Q: The target is a PTS EIIB type-3 domain-containing protein from Eubacteriales: MKIYLFCSGGFSTSLLANKMSEAYKDKGRSDVTVEAMDFGSLDSVIEEADVIVLAPQIAWAKEQVEEDYPGKKVYLLTIQEFGSMDGNMIVEKIEKGE

The starting binder is a nanobody: EVQLVESGGGLVQTGDSLRLSCAASGSLFDVKWMAWFRQAPGKQRELVARVNNDGRLRYADFAKVRFTISRDTAKQTVYLQMSSLRPEDTAVYYCAVIANGHLYWGQGTQVTVSS

The predicted pose of the binder on its target:
């Protein structure tokens, strides 16, 4: 399962992606990868992506991604979720199928 | 090294028109879209209009009637023609481009519409 976490240019979400990867590994799910990327790279990974996670700073992107790629699973993080750096909480949100 | 430079903002009155321009310096390859966004104080940044590389257009609902996006591909420039401006259009307007595998932003140009 491939999860991509996107931000706008000018900052990185690599720490959160690493914490999510650790949370999956702790659950015995070493088959799950989480990678942080610039939103401008979405087209390069969209075919292989199972889950798209958006940082709150690019909230405007949710509707665009849903329109451009119908059927992709898209999650927009709240400011609280992103700022917490709590990988377990976000992984549980994804696994609930919200 | 890509830089986006916006121009054409300013102070105008209700009912006026403005034309915004955004020129890209540096080499753009693999352009996906060029767009205008805006951000009013205390609000989130929102799409105004987008033109895809294949020419398809997308407008926010508030912009569909009063605003027109266009581009000059040879000059790497995108324009926003704004007509019938209202005080609620007051915002910083940002140029955005997805190209070269990256999302680029301009520094923004202020548009202020007085009643």
């Amino acid at each position: 399962m491939k999860i991509y976490l996107f931000c706008s240019g000018g900052f990185s979400t690599s720490l959160l992606a690493n914490k999510m990867s650790e949370a999956y590994k702790d659950k015995g799910r070493s088959d799950v990868t989480v990678e942080a990327m610039d939103f401008g790279s979405l087209d390069s990974v969209i075919e292989e992506a199972d889950v798209i996670v958006l940082a709150p700073q690019i909230a405007w992107a949710k509707e665009q991604v849903e329109e451009d790629y119908p059927g992709k699973k898209v999650y927009l993080l709240t400011i609280q979720e992103f700022g917490s750096m709590d990988g377990n909480m976000i992984v549980e949100k994804i696994e609930k199928g919200e | 090294e890509v830089q986006l430079v916006e121009s054409g903002g300013g102070l105008v009155q209700t009912g006026d028109s403005l034309r915004l321009s955004c020129a890209a310096s540096g080499s753009l390859f693999d352009v996906k879209w060029m767009a205008w966004f805006r951000q009013a104080p205390g609000k989130q940044r929102e799409l105004v209009a987008r033109v895809n590389n294949d020419g398809r257009l997308r407008y926010a609902d508030f912009a569909k009637v009063r605003f027109t996006i266009s581009r000059d591909t040879a000059k790497q420039t995108v324009y926003l023609q704004m007509s019938s401006l209202r005080p609620e259009d007051t915002a910083v307007y940002y140029c955005a481009v997805i190209a070269n595998g990256h999302l680029y932003w301009g520094q923004g140009t202020q548009v202020t519409v007085s009643s």

How does it sit on the target?

A: Every structure and binding change here is a computational prediction, not an observation. Numbering runs sequentially along each chain, without an antibody scheme.

The binder's CDR2 reaches target Gln64, Glu67 and Asp68 through Arg50 and Arg58. Its CDR3 lies along the target from Asp38 to Ser41. Binder Phe37, Leu103 and Trp105 gather around target Trp60, and Lys32 in CDR1 rests against target Asp43.

Q: Binder Arg50 hydrogen-bonds to target Gln64 and forms a salt bridge with Asp68, while binder Ile98 touches target Phe39 and Gly40. Can p.Arg50Leu/p.Ile98Val be regarded as beneficial?

A: No, it is predicted to be very detrimental. Leu50 only rests against target Gln64, Val98 keeps just Phe39, and binder Leu103 loses its bond to target Asp38. New contacts from binder Trp33, Asn52 and Arg56 apparently cannot compensate. The lost salt bridge is a plausible cause.

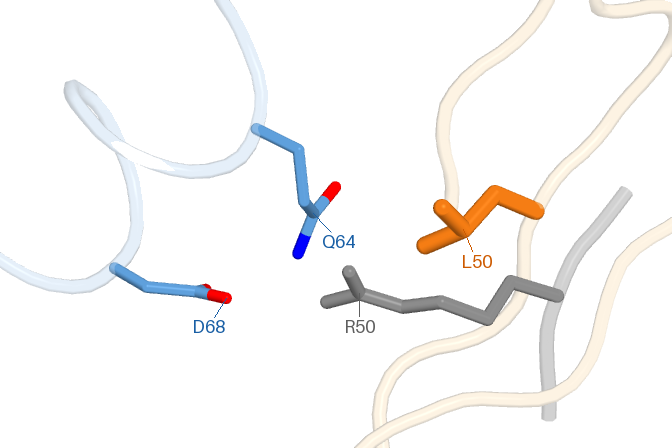
Binder p.Arg50Leu near target Gln64 and Asp68, with the old side chain gray, the new one orange and target residues blue. Here and below, any dashes link polar atoms that lie close in one sampled model; the discussion ignores those that don't recur across predictions.

Q: Binder Arg58 touches target Gln64 and pairs with Glu67. Binder Leu103 lies against target Trp60, its backbone bonded to Asp38. True or false: p.Arg58Leu/p.Leu103Arg would boost affinity.

A: False; predicted affinity falls sharply. The mutant cannot be placed reliably, so its contacts are unknown. Removing a salt bridge and putting charge into a hydrophobic contact could both hurt.

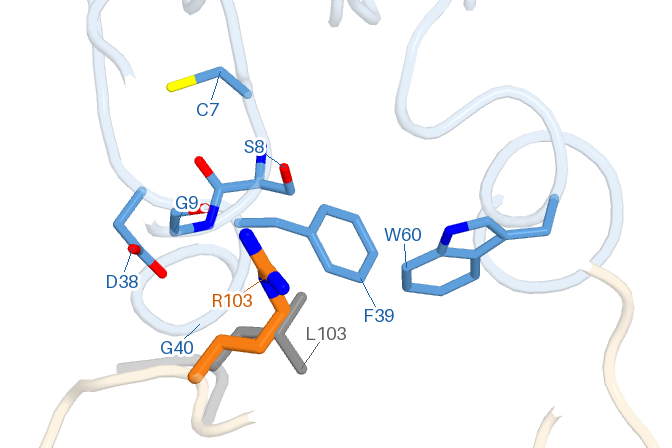
Binder p.Leu103Arg, overlaid on the earlier pose, near target Asp38 and Trp60.

Q: Returning to binder Arg50, at target Gln64 and Asp68, and binder Ile98, at target Phe39 and Gly40, is p.Arg50Lys/p.Ile98Tyr a help, a hindrance or neither?

A: A large predicted hindrance, with no dependable placement. Lysine keeps the charge but may lack arginine's reach, and tyrosine may be too bulky.

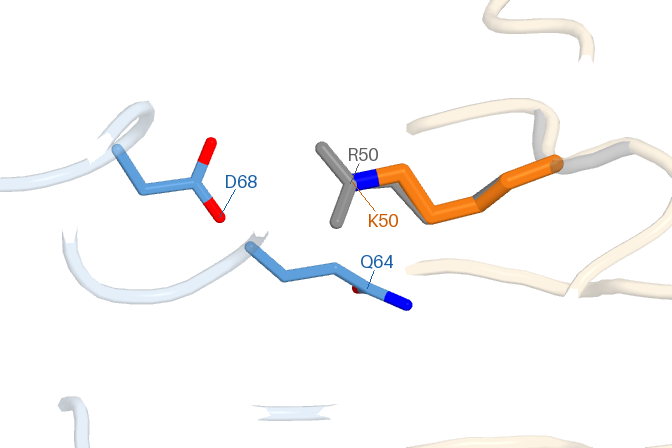
Binder p.Arg50Lys, overlaid on the earlier pose, near target Gln64 and Asp68.

Q: Binder Gly101 makes a backbone hydrogen bond to target Ser41, and binder Leu103 meets target Asp38 and Trp60. Is p.Gly101Thr/p.Leu103His beneficial?

A: No, modelled binding is far worse, and the arrangement is uncertain. Branched threonine may constrain the loop, or polar histidine may suit target Trp60 less well than leucine.

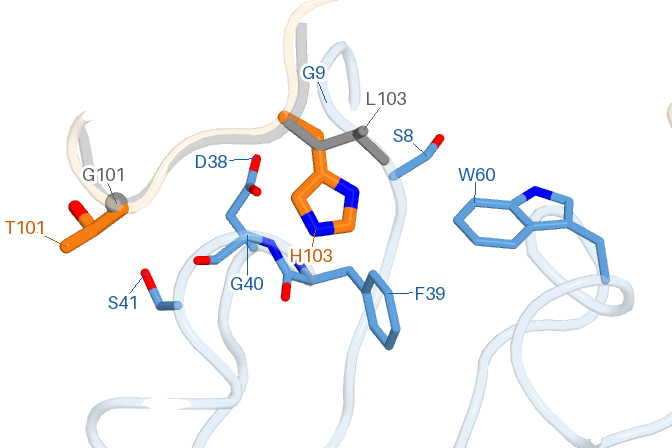
Binder p.Gly101Thr/p.Leu103His, overlaid on the earlier pose, near target Asp38, Ser41 and Trp60.

Q: Beside binder Gly101 and its bond to target Ser41, binder His102 only grazes target Asp38 and Gly40. True or false: p.Gly101Lys/p.His102Tyr would raise affinity.

A: True, predicted affinity goes up, and this becomes the running best. Lys101 keeps a backbone bond to target Ser41 and adds one between the two backbones, while Tyr102 settles against target Asp38. A better-seated loop may explain the gain, though neither mutation can be credited alone.

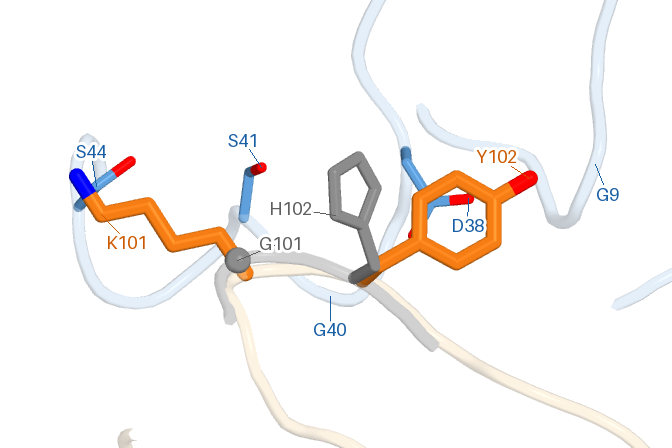
Binder p.Gly101Lys/p.His102Tyr near target Asp38, Gly40 and Ser41.

Q: Binder Arg58 now pairs with target Glu63 and Glu67 and touches Gln64. Binder Leu103 meets target Asp38, Phe39 and Trp60. What is your verdict on p.Arg58Tyr/p.Leu103Asn?

A: A severe hindrance in the prediction, with no trustworthy complex. Tyrosine cannot form those salt bridges, and asparagine probably covers the target's aromatic rings poorly.

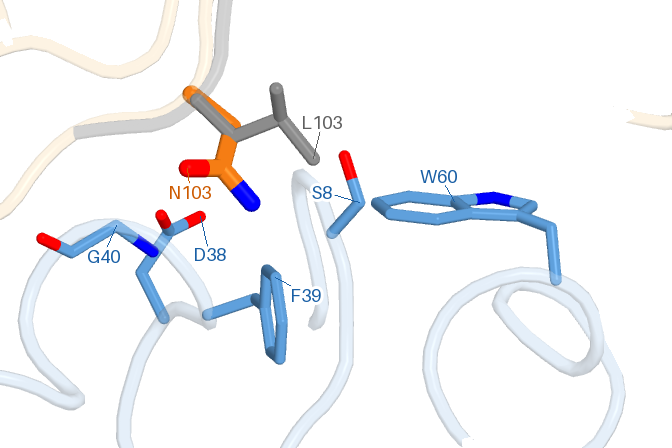
Binder p.Leu103Asn, overlaid on the earlier pose, near target Asp38, Phe39 and Trp60.

Q: Binder Asn52 has no lasting contact, and binder Ile98 still touches target Phe39 and Gly40. Does p.Asn52Asp/p.Ile98Val benefit engagement?

A: Yes, predicted binding improves, and both mutations join the running best. Asp52 makes no consistent contact, and Val98 keeps only target Gly40. Binder Arg58 leaves target Gln64 and gains a salt bridge with Asp68, so the benefit may be indirect. Valine's presence here also suggests that losing Arg50 is the first mutant's main problem.

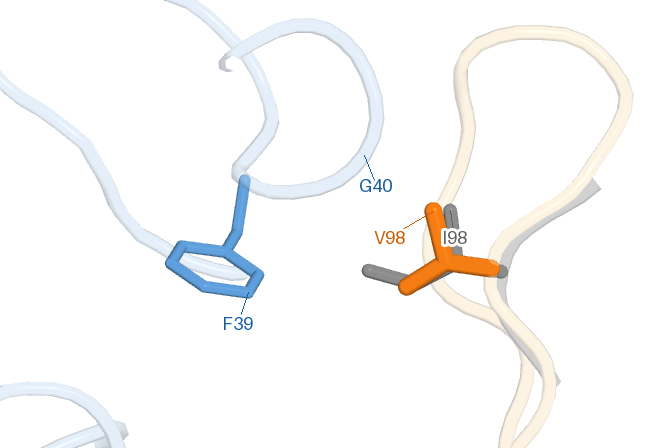
Binder p.Ile98Val near target Phe39 and Gly40.

Q: Binder Arg58 now bridges target Glu67 and Asp68, and binder Lys101 holds target Ser41 through its backbone. True or false: p.Arg58His/p.Lys101His would boost affinity.

A: False; computed affinity drops steeply. His58 has no stable partner, and His101 still bonds to target Ser41 but loses the backbone-to-backbone link. Binder Arg50 gains packing against target Gln64. Histidine is probably too short and too rarely charged to replace Arg58.

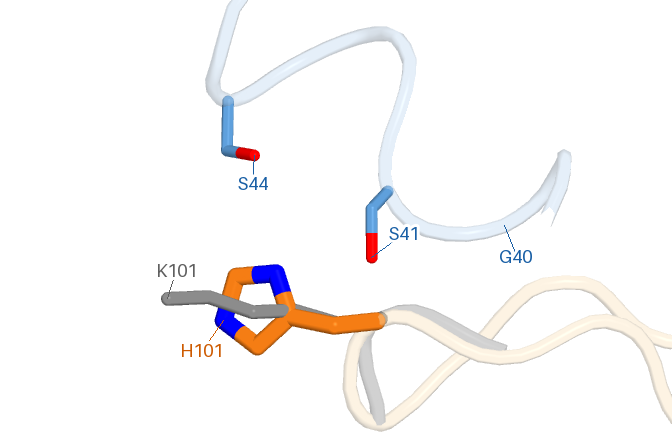
Binder p.Lys101His near target Gly40, Ser41 and Ser44.

Q: Together, binder Arg50 and Arg58 hold target Gln64, Glu67 and Asp68. Does p.Arg50Leu/p.Arg58Thr help or hinder?

A: It is expected to hinder greatly, and no clear binding geometry emerges. Both replacements are neutral, which likely leaves the target's acidic helix without charged partners.

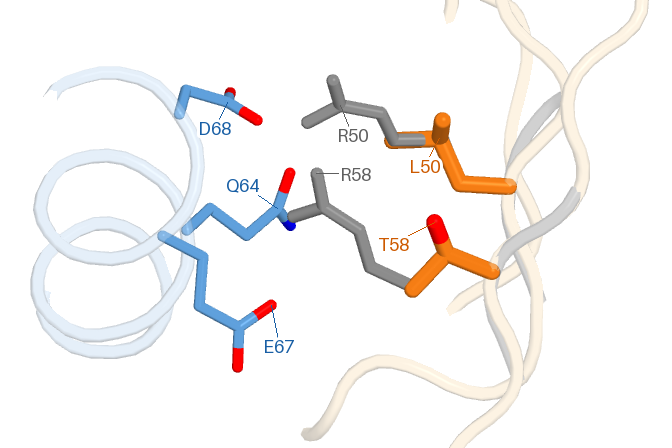
Binder p.Arg50Leu/p.Arg58Thr, overlaid on the earlier pose, near target Gln64, Glu67 and Asp68.

Q: With binder Arg58 on target Glu67 and Asp68, and binder Lys101 on target Ser41, can p.Arg58Lys/p.Lys101Tyr be considered beneficial?

A: No, predicted binding is worse. Lys58 bridges only target Asp68. Tyr101 touches target Ser44 and bonds to Ser41, but without the link between backbones. The retained charge at 58 may explain why the loss is smaller than with the earlier replacements there.

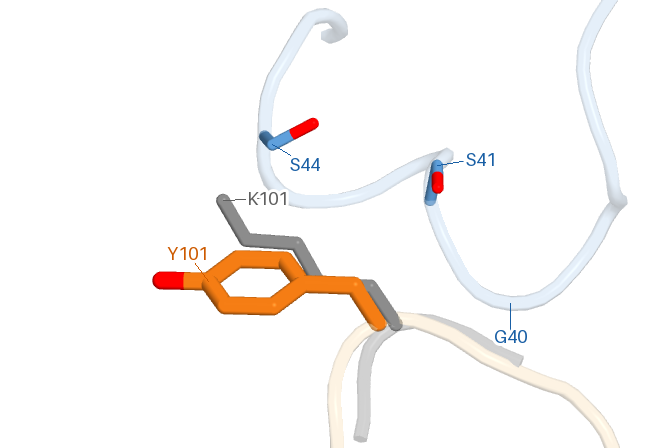
Binder p.Lys101Tyr near target Gly40, Ser41 and Ser44.

Q: Binder Arg50 holds target Gln64 and Asp68, and binder Lys101 holds target Ser41. True or false: p.Arg50Tyr/p.Lys101His would strengthen binding.

A: False; modelled binding is much weaker, and the binder's position is unresolved. Tyrosine's inability to form a salt bridge with target Asp68 may contribute.

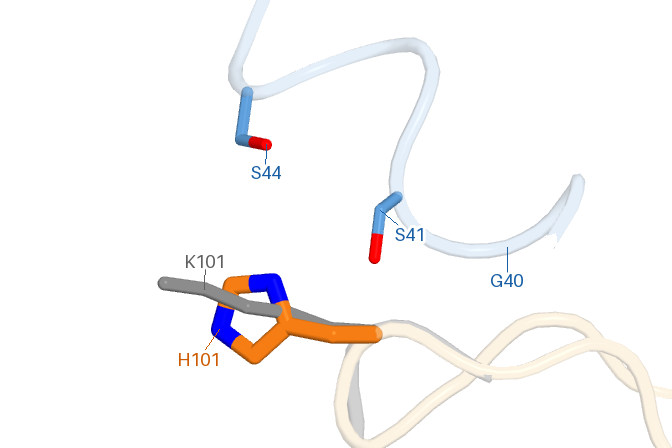
Binder p.Lys101His, overlaid on the earlier pose, near target Gly40, Ser41 and Ser44.

Q: What is your verdict on p.Arg58Ser/p.Lys101Thr, which changes the binder's partners for target Glu67, Asp68 and Ser41?

A: A major predicted hindrance, with no reliable contacts to read. Short, neutral serine is unlikely to span the acidic pair, and threonine's share cannot be separated.

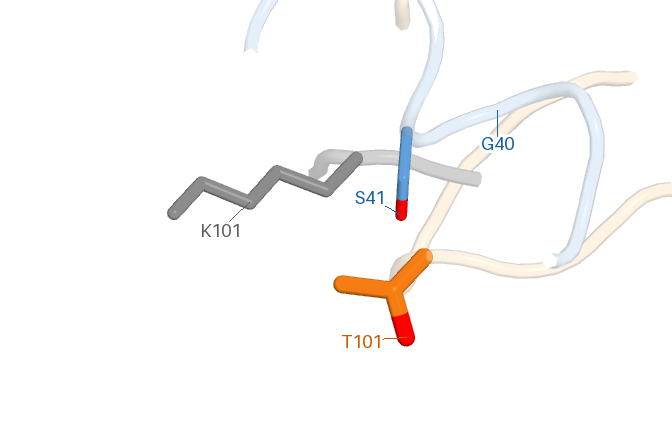
Binder p.Lys101Thr near target Gly40 and Ser41.

Q: Binder Arg50 engages target Gln64 and Asp68, and binder Leu103 meets target Asp38, Phe39 and Trp60. Is p.Arg50Ser/p.Leu103Ile beneficial?

A: No, it is computed to be highly detrimental, with no convincing fit. Losing the arginine could be enough, though isoleucine's different branching may also disturb packing.

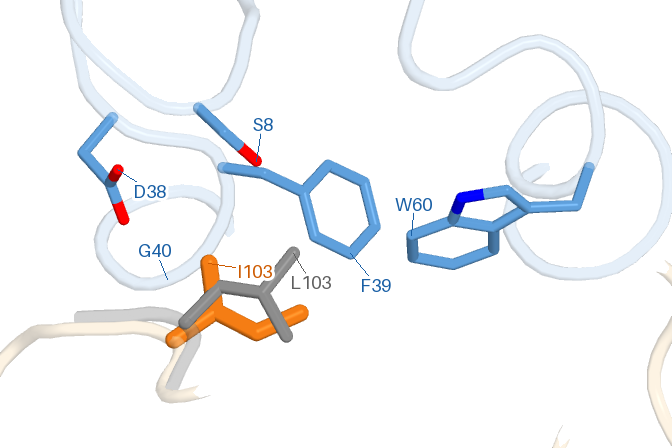
Binder p.Leu103Ile, overlaid on the earlier pose, near target Asp38, Phe39 and Trp60.

Q: Binder Arg58 pairs with target Glu67 and Asp68, and binder Tyr102 leans on target Asp38. True or false: p.Arg58Glu/p.Tyr102His would raise affinity.

A: False; expected affinity goes far down, and the placement is doubtful. Glutamate probably repels the acidic pair, and histidine may give up tyrosine's packing.

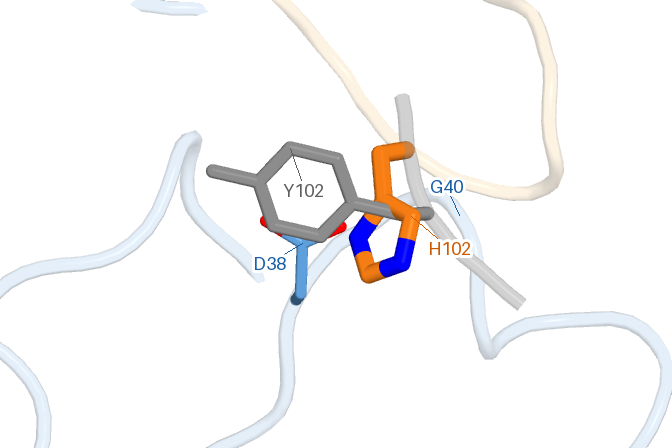
Binder p.Tyr102His near target Asp38 and Gly40.

Q: Binder Leu28 has no regular contact, while binder Lys101 bonds to target Ser41. Is p.Leu28Ile/p.Lys101Gly a help, a hindrance or neither?

A: A large hindrance, as predicted by the model. Ile28 likewise has no regular contact and Gly101 keeps the same backbone bonds, so the contacts do not explain the loss.

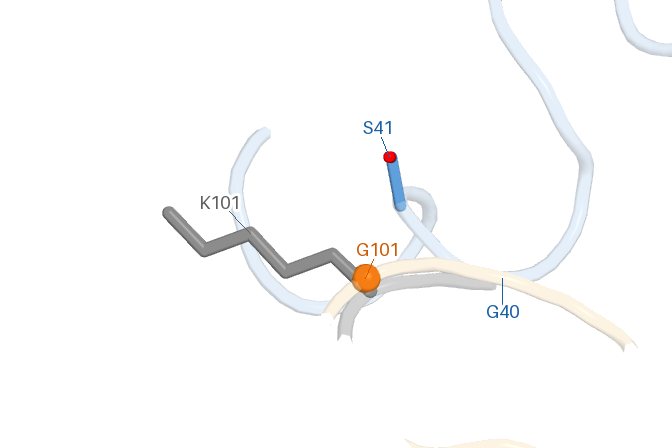
Binder p.Lys101Gly near target Gly40 and Ser41.

Q: Binder Asp52 has no persistent target partner, and binder Lys101 has target Ser41. Can p.Asp52Leu/p.Lys101Arg be regarded as beneficial?

A: No, predicted binding is worse. Leu52 finds no partner either, and Arg101 keeps the backbone bonds. Binder Arg50 trades its hydrogen bond to target Gln64 for packing and gains a bridge to Glu67, while binder Arg58 loses target Asp68. Position 52 may therefore influence how the arginines sit.

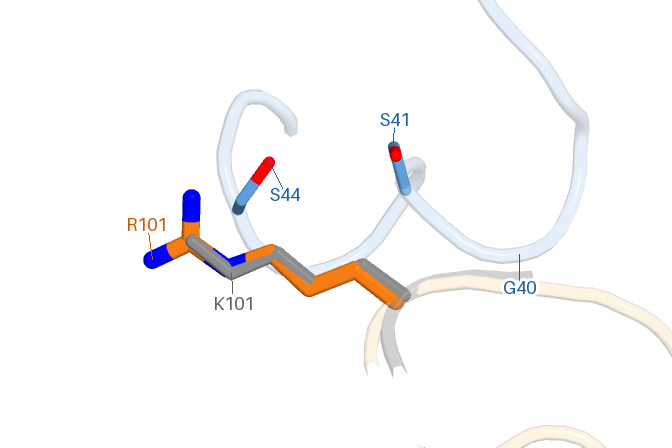
Binder p.Lys101Arg near target Gly40, Ser41 and Ser44.

Q: Which design is best overall?

A: The one carrying p.Asn52Asp/p.Ile98Val/p.Gly101Lys/p.His102Tyr. It is predicted to bind far better than the start, with moderate confidence in its interface.

Its sequence is: EVQLVESGGGLVQTGDSLRLSCAASGSLFDVKWMAWFRQAPGKQRELVARVDNDGRLRYADFAKVRFTISRDTAKQTVYLQMSSLRPEDTAVYYCAVVANKYLYWGQGTQVTVSS

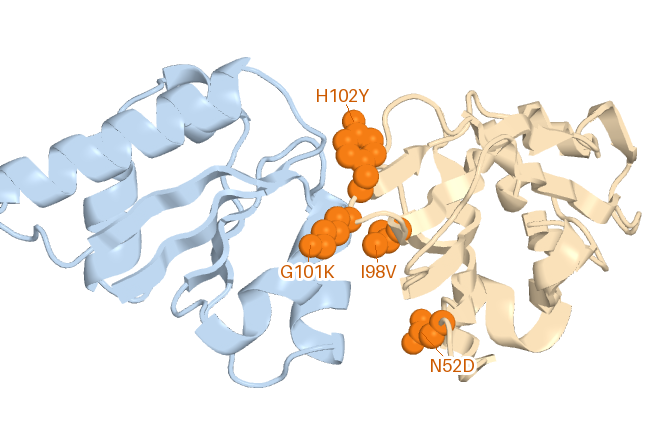
The final complex, with the target pale blue, the binder pale orange and side chains that differ from the start as orange spheres.

Q: What does this target want from a binder?

A: The predictions favor long, positive side chains, namely binder Arg50 and Arg58, facing target Gln64, Glu67 and Asp68. Binder Lys32 adds a salt bridge to target Asp43, and binder Trp33, Phe37, Leu103 and Trp105 give target Trp60 a hydrophobic surround.

Along target Asp38 to Ser41, they favor a CDR3 with compact Val98, backbone bonding from Lys101 and aromatic packing from Tyr102. Binder Asp52 may help indirectly. Because the mutations come in pairs, each single-position preference is an inference.

The predictions argue against replacing either arginine, even with lysine, and against making binder position 103 polar or charged. They also caution against treating binder Lys101 as interchangeable just because its bonds come from the backbone.